# Editing a minibinder against a bacterial acyltransferase

The target, a bacterial acyltransferase or one domain of it: MEFFEMRENIKKLILPFYRLYRSFLLYLYNYWLTRLPVYWVRKLYLNYVLKISVGRKSFVHMGCFFYPGKIIIGDNSVIGRDCHFLGTITIKNNVSITAKTYIFTVTHYKDDAAFGVFDTPVIIEDYAWVGAKAMILPGVKIGRGAILGAASTATKSVPDYAVFVGAPARQVGVRSREISYKLDYFPYFE

The starting binder, 66 residues long: QEYLTAEEMAYLVKQGLDEAEEAGPHGAQPMLEAAKDYSPEELKKYLTPEQFEAFMKLKEEYEKKQ

Predicted starting complex, target first:
Amino acid sequence: MEFFEMRENIKKLILPFYRLYRSFLLYLYNYWLTRLPVYWVRKLYLNYVLKISVGRKSFVHMGCFFYPGKIIIGDNSVIGRDCHFLGTITIKNNVSITAKTYIFTVTHYKDDAAFGVFDTPVIIEDYAWVGAKAMILPGVKIGRGAILGAASTATKSVPDYAVFVGAPARQVGVRSREISYKLDYFPYFE
Amino acid sequence: QEYLTAEEMAYLVKQGLDEAEEAGPHGAQPMLEAAKDYSPEELKKYLTPEQFEAFMKLKEEYEKKQ
């Protein structure tokens, strides 16, 4: 009992310094390394320094900004320029997220008397296509093969293979479920 | 739930063309996959001649690499 309580007290003492260290590592990426036109260096830093998992054959373009949180990017996925990631985000395989998209999972609720911070994860399933300048709100799931149109705000989950557009986004239709997505992405020097 | 009309698909084609202009032809891959079941004649009605030409060039290159 006392041993476990001592360990928990030591953790509380160290936690503020660890958070400062993590914030500094994020600062180095967000304001310096993210603009380095050498992707191999950016990917290594994301994976091994920031512990942001970026899968095989996935590409994260320059200018992306990462806030504290658990961020996972699967295989064969492409993240466009100048995207922002805030909180707990899972991007699966063969996902295309286009430039200037903002995804956040952390918010305050107006009826919470403590004005507390809530983190409701966002999941973007395989083969989703998120158009440029989109916004994805906390707790939203972008379903398998779904399309979120450019400049749209997803306030609700998007069903598999559904096409949502607008702010707030609403369904306009569905796409074919026969996805033969062949990743043929060969980025230029970036 | 209904499939997109040709007009709605043409809207996505315009979006994909803009993305390809910014990110290069590889950025058009999701748009080309989404549009695969639509005839170019159906889409032509809702595209400018420049947009249609760009779409057809990207479509041809994508199909050659298959």

The binder's N-terminal loop lay along a target strand at V172 to V174. Its first helix met the target around T98, W129 and A150, while its second reached target W129 and the loop from E178 to Y185. All structures and binding effects described here were computed, not measured. Below, residues belong to the binder unless marked as the target's.

## Mutant 1

Q15I/Q66E was predicted to be harmful relative to the starting design. Q15, in the first helix, had packed against target W129, G149 and A150 and hydrogen-bonded to the backbone of the last. The mutant could not be placed reliably on the target. Isoleucine cannot make that side-chain bond, a plausible cause given that the C-terminal Q66 had no lasting contact, though neither edit was tested alone.

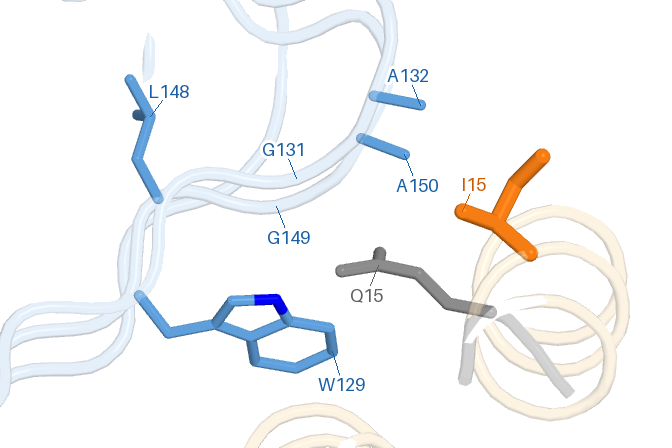
Q15I beside target W129, G149 and A150, with the old side chain gray, the new one orange and target residues blue. Dashes in these pictures mark polar contacts in a single prediction; some don't hold up in repeat predictions, and the text doesn't count them.

## Mutant 2

Y3N/H26Y/P30Y/K36Y was also predicted to be harmful, and its binding position was uncertain. Y3 had rested on target V174 and R175. In the second helix, H26 had touched target Y185, P30 had touched target W129, and K36 had bonded to the backbone of target E178. The new tyrosines may have crowded this face, but no single edit could be blamed.

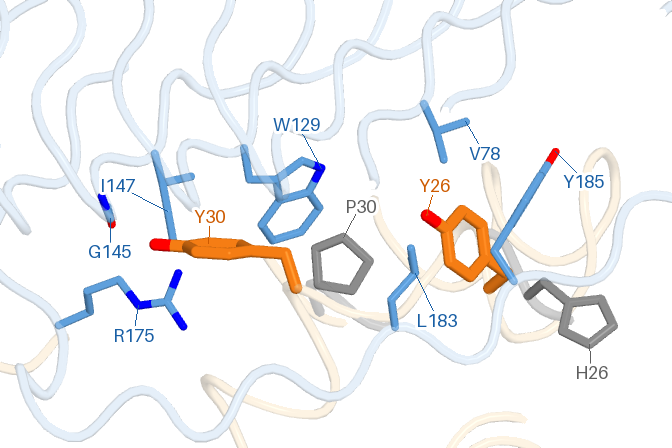
P30Y and H26Y near target W129, L183 and Y185, overlaid on the earlier design's pose.

## Mutant 3

The pair E2K/Q29D was predicted to be harmful. E2 had bonded to target V174 through its backbone, which lysine could in principle do too. Q29 had packed on target L183 and hydrogen-bonded to the backbone of target K182 and D184. No dependable complex emerged, perhaps because aspartate is shorter than glutamine and lacks its hydrogen-bond donor.

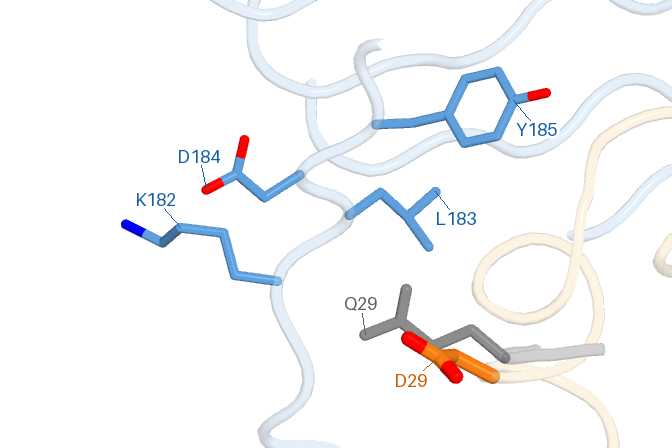
Q29D beside target K182, L183 and D184.

## Mutant 4

On its own, E33R was predicted to be harmful. E33, in the second helix, had bonded to the backbone of target S180 and packed against target Y181. With arginine there, the binder had no clear placement. A long, positive side chain may suit this spot poorly, since target R175 lies nearby.

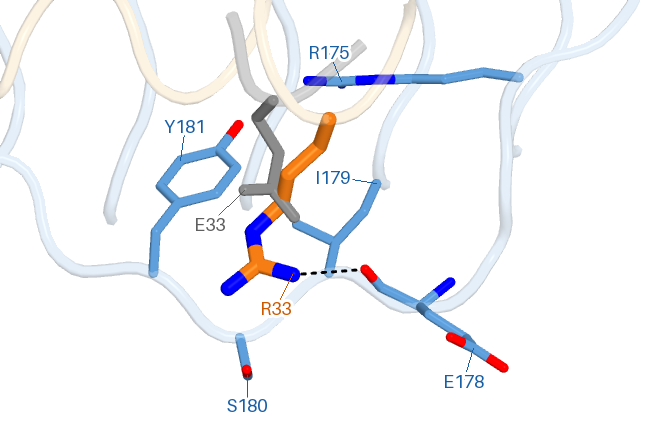
E33R among target R175, S180 and Y181.

## Mutant 5

E33A was predicted to be very helpful and became the current lead. Alanine kept the packing on target Y181 but gave up the bond to target S180, and Q1 lost its packing on target V174. These losses do not explain the gain. One inference is that glutamate, like arginine, was too long to sit comfortably here.

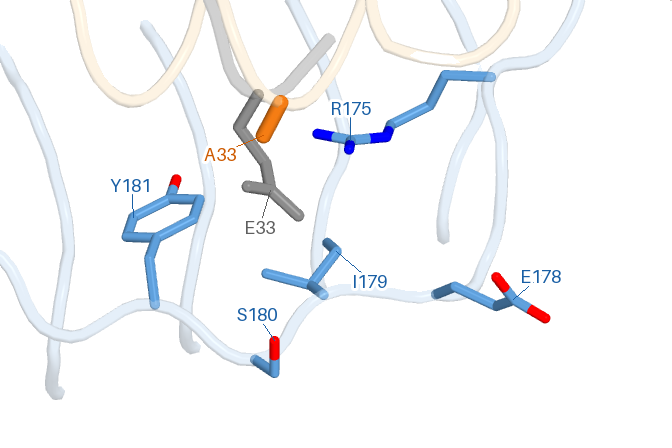
E33A among target R175, S180 and Y181.

## Mutant 6

Built on that lead, Q1S/E2K/A33D/Y62F was predicted to be helpful, and all four edits were carried forward. D33 formed a salt bridge with target R175 and packed on target I179 as well as Y181, suggesting that a short acid could supply charge without glutamate's bulk. Where Q1 had only grazed the target strand, S1 bonded to target Q171 and packed on target V174.

K2 kept the backbone bond to target V174, which casts more suspicion on Q29D in mutant 3. In the fourth helix, F62 lost a faint contact with target Y181. Elsewhere, Q29 gained a bond to the backbone of target K182, while K36 came close to the like charge of target R175. Credit could not be divided among the edits.

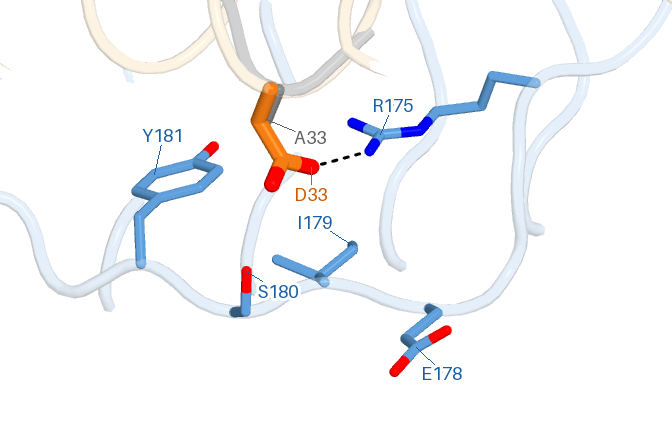
A33D among target R175, I179 and Y181.

## Mutant 7

Against the current lead, E22K/G24L was predicted to be very harmful and left the binding mode unresolved. E22 had only brushed target R81, and G24, between the first two helices, had no steady partner, so lost contacts explain little. Lysine might have repelled that arginine, or the turn might have needed glycine's flexibility.

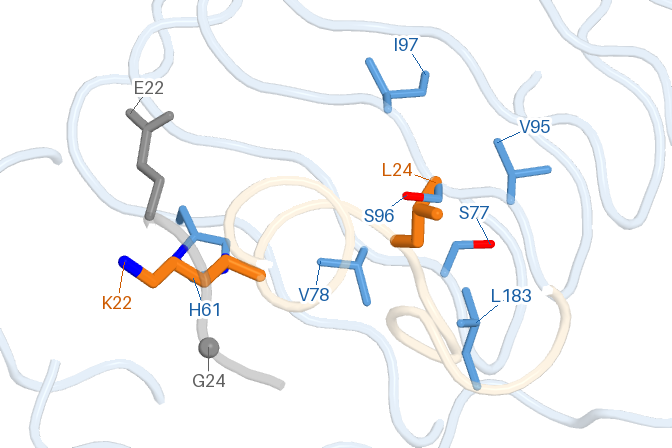
G24L and E22K near target H61, V78 and S96, overlaid on the earlier design's pose.

## Mutant 8

K2R/P30F/D33E/A34S was predicted to be very harmful, with no trustworthy placement. In the lead, K2 bonded to the backbone of target V174, P30 nestled against target W129, Y181 and L183, D33 paired with target R175, and A34 skimmed target I147 and R175. Restoring glutamate at 33 fits the idea that length is costly there, but a bulky phenylalanine at 30 could equally have been responsible.

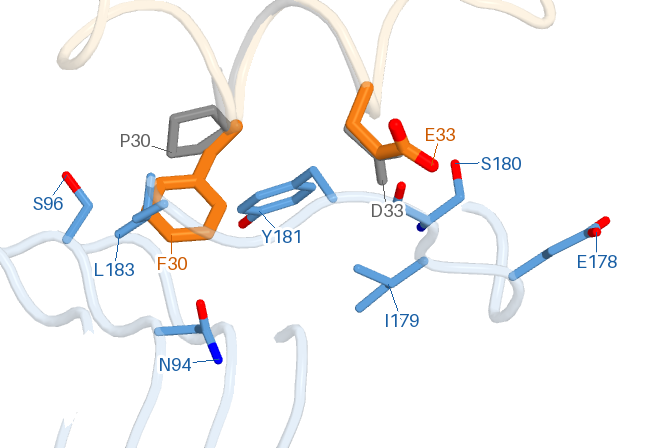
P30F and D33E near target I179, Y181 and L183, overlaid on the earlier design's pose.

## Mutant 9

The combination L4F/E8H/E19L/P30R was predicted to be very harmful, and the complex became uncertain. L4 had packed on target V163, V172 and G173, while E8 made only glancing contact with target V172. E19 had hydrogen-bonded to target T98 and W129, which leucine's side chain cannot do. Arginine at 30 also brought bulk and charge to a largely nonpolar patch, so several causes were possible.

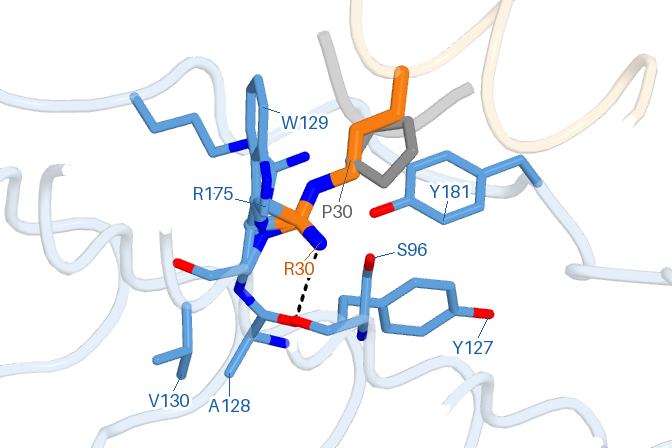
P30R near target W129, R175 and Y181.

## Mutant 10

L4Y/K36E was predicted to be very harmful and gave no settled binding position. Glutamate at 36 might have been expected to relieve the repulsion from target R175, but it also removed the lysine that bonded to the backbone of target E178. Tyrosine may have been too large for leucine's place against target V163 and V172. The two effects were not separated.

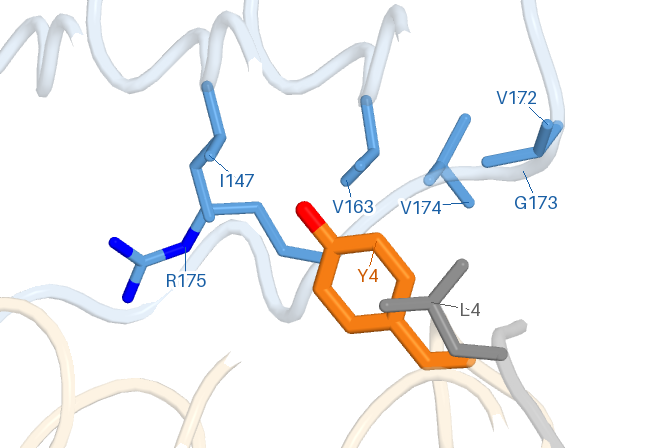
L4Y near target V163, V172 and G173, overlaid on the earlier design's pose.

## Mutant 11

At the N-terminus, S1K/Y3I was predicted to be very harmful. S1 had bonded to target Q171 and packed on target V174, whereas K1 merely grazed both. Y3 had lain against target V174 and R175, whereas I3 kept only a faint touch on the valine. Loosening both positions together probably weakened the loop's modelled hold on the strand.

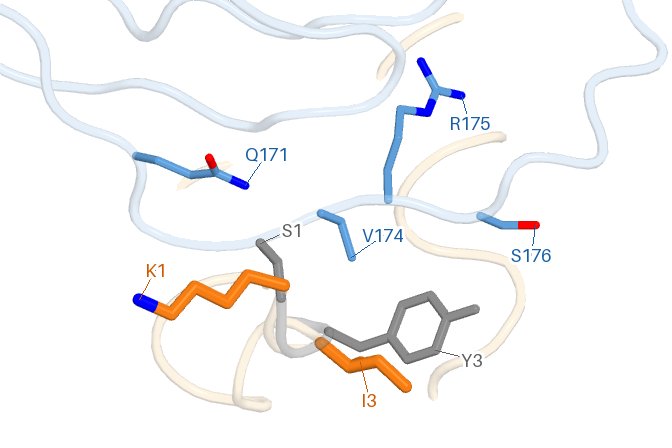
Y3I and S1K beside target Q171, V174 and R175.

## Mutant 12

E8I/P30E was predicted to be very harmful, and the binder could not be positioned with confidence. E8 had contributed only a slight contact with target V172, making position 30 the likelier cause. Glutamate there replaced a compact, nonpolar ring against target W129, Y181 and L183. Like the earlier tyrosine, phenylalanine and arginine, it may have needed more room than proline.

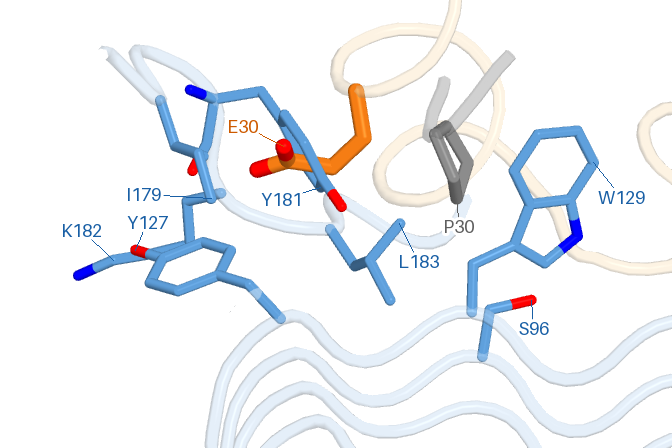
P30E near target W129, Y181 and L183, overlaid on the earlier design's pose.

## Mutant 13

Y3F/L4K/L12A/K65E was likewise predicted to be very harmful, yielding no reliable complex. Y3F kept an aromatic ring for target V174 and R175, and K65 had no stable contact to lose. The other edits looked more disruptive: L4K put a charge by target V163 and V172, and L12A shortened a side chain that had packed on target W129 and I147.

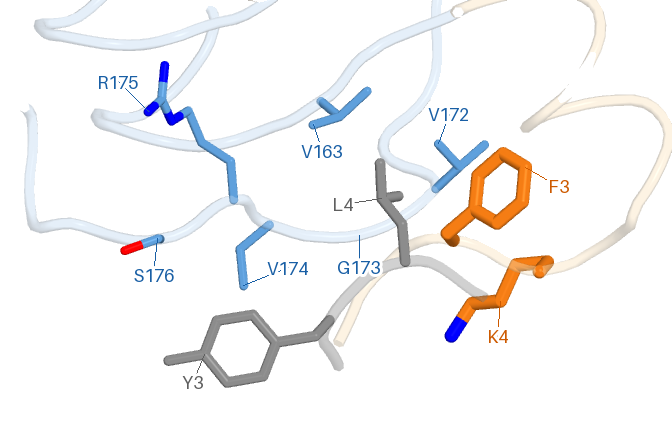
L4K and Y3F near target V163, V172 and V174, overlaid on the earlier design's pose.

## Mutant 14

Y11P/A23E was predicted to be helpful, and this mutant became the current lead. At the end of the first helix, A23 had just reached target H61, while E23 hydrogen-bonded through its backbone to target Y185. P11 gave up the tyrosine's faint contact with target A150, and Q29 lost its bond to target K182.

Because the new bond used the backbone, a small shift of the helix may have mattered more than glutamate's charge. Proline, which often bends helices, could have contributed, but neither edit was isolated.

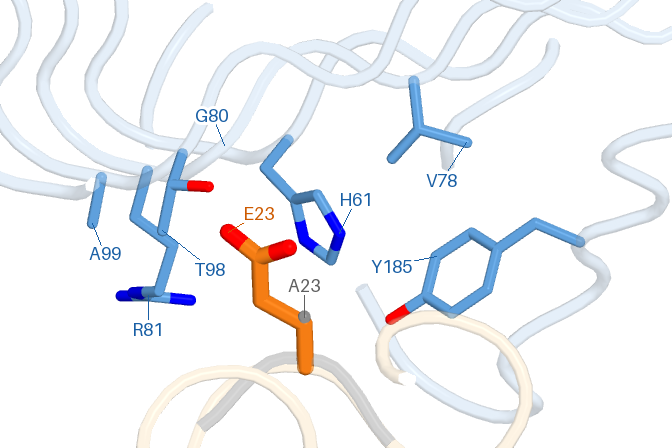
A23E near target H61, R81 and Y185.

## Mutant 15

Y3K/L4I was predicted to be harmless, with no clear gain, so the current lead stayed. I4 preserved leucine's packing on target V163, V172 and G173 and added a backbone bond to target V174. K3 only brushed that valine and lost the tyrosine's contact with target R175. Elsewhere, Q29 regained its bond to target K182, and D37 bonded to target S176. Gains and losses may have cancelled, and Y3 appeared replaceable in this setting.

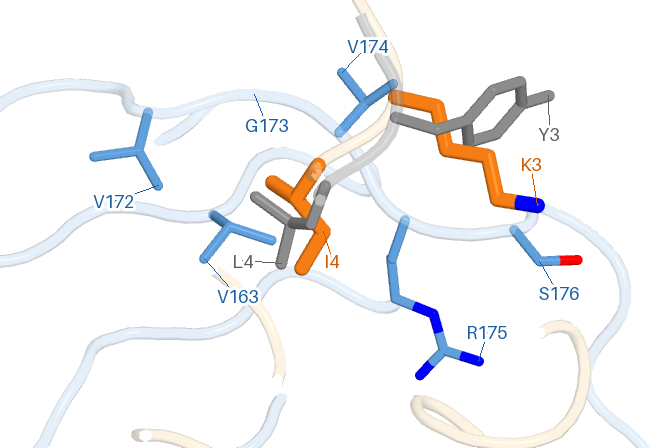
L4I and Y3K beside target V163, V172 and V174.

## Mutant 16

E19N/M31W was predicted to be very harmful, leaving the binder's placement in doubt. E19 had hydrogen-bonded to target T98 and W129, and M31 had packed against that same tryptophan. Asparagine is polar but may have been too short to keep those bonds, while a tryptophan at 31 may have crowded the target's own.

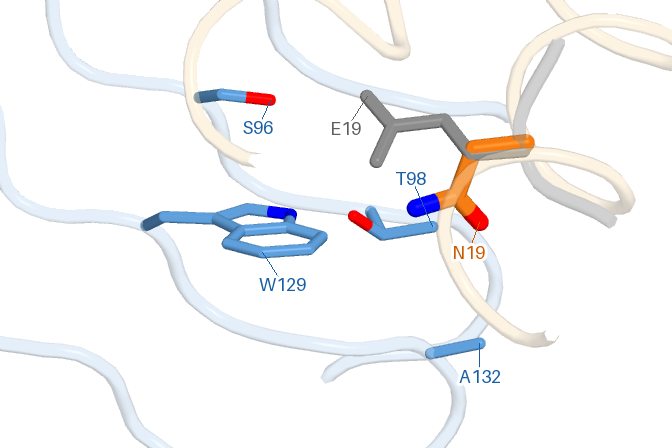
E19N near target T98 and W129, overlaid on the earlier design's pose.

## Mutant 17

G24Y/H26M was predicted to be very harmful and produced no convincing binding mode. H26 had packed on target Y185, and methionine offers no ring for that contact. G24 had no regular partner, but as in mutant 7, a large side chain may have distorted the turn. Neither position was ever changed alone.

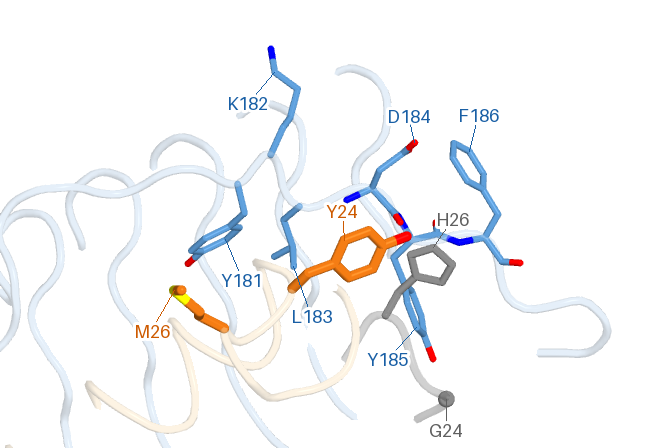
H26M and G24Y near target L183 and Y185, overlaid on the earlier design's pose.

## The best design and what the target favors

Mutant 14 was the best overall, carrying Q1S/E2K/Y11P/A23E/E33D/Y62F relative to the start. It was predicted to be a large improvement, with a confidently modelled interface.

Its sequence: SKYLTAEEMAPLVKQGLDEAEEEGPHGAQPMLDAAKDYSPEELKKYLTPEQFEAFMKLKEEFEKKQ

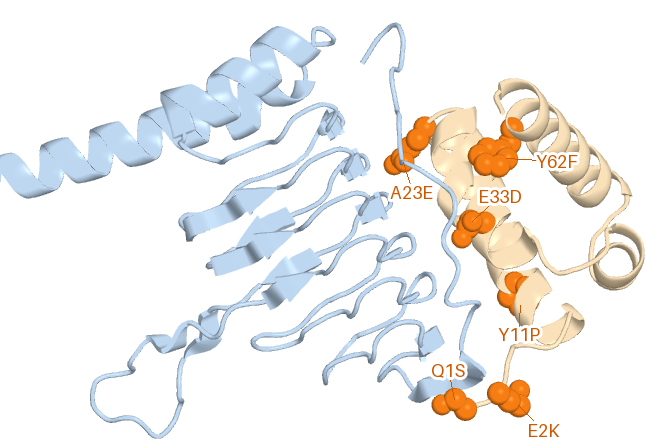
The whole final complex, with the target pale blue, the binder pale orange and side chains that differ from the start as orange spheres.

The predictions most clearly favored a short side chain at binder position 33, the only position edited alone. Alanine far outdid glutamate, and arginine did worse than either. In the best design, aspartate paired with target R175, packed on target I179 and Y181, and hydrogen-bonded to target S180.

The remaining preferences were inferred from combined edits. Around target W129, the predictions favored nonpolar packing from L12, M31 and a compact P30, flanked by Q15 bonding to the backbone of target A150 and E19 bonding to target T98 and W129. Along the target strand, they favored leucine or isoleucine at 4, a backbone bond from position 2, and serine at 1, with tyrosine at 3 useful but not essential. By the target's E178 to Y185 loop, they favored the backbone bond from E23 and keeping H26, Q29 and K36.

The predictions argued against long side chains at 33, larger ones at 30, aromatic or charged ones at 4, losing the hydrogen bonds at 15 or 19, and bulky replacements for the glycine at 24.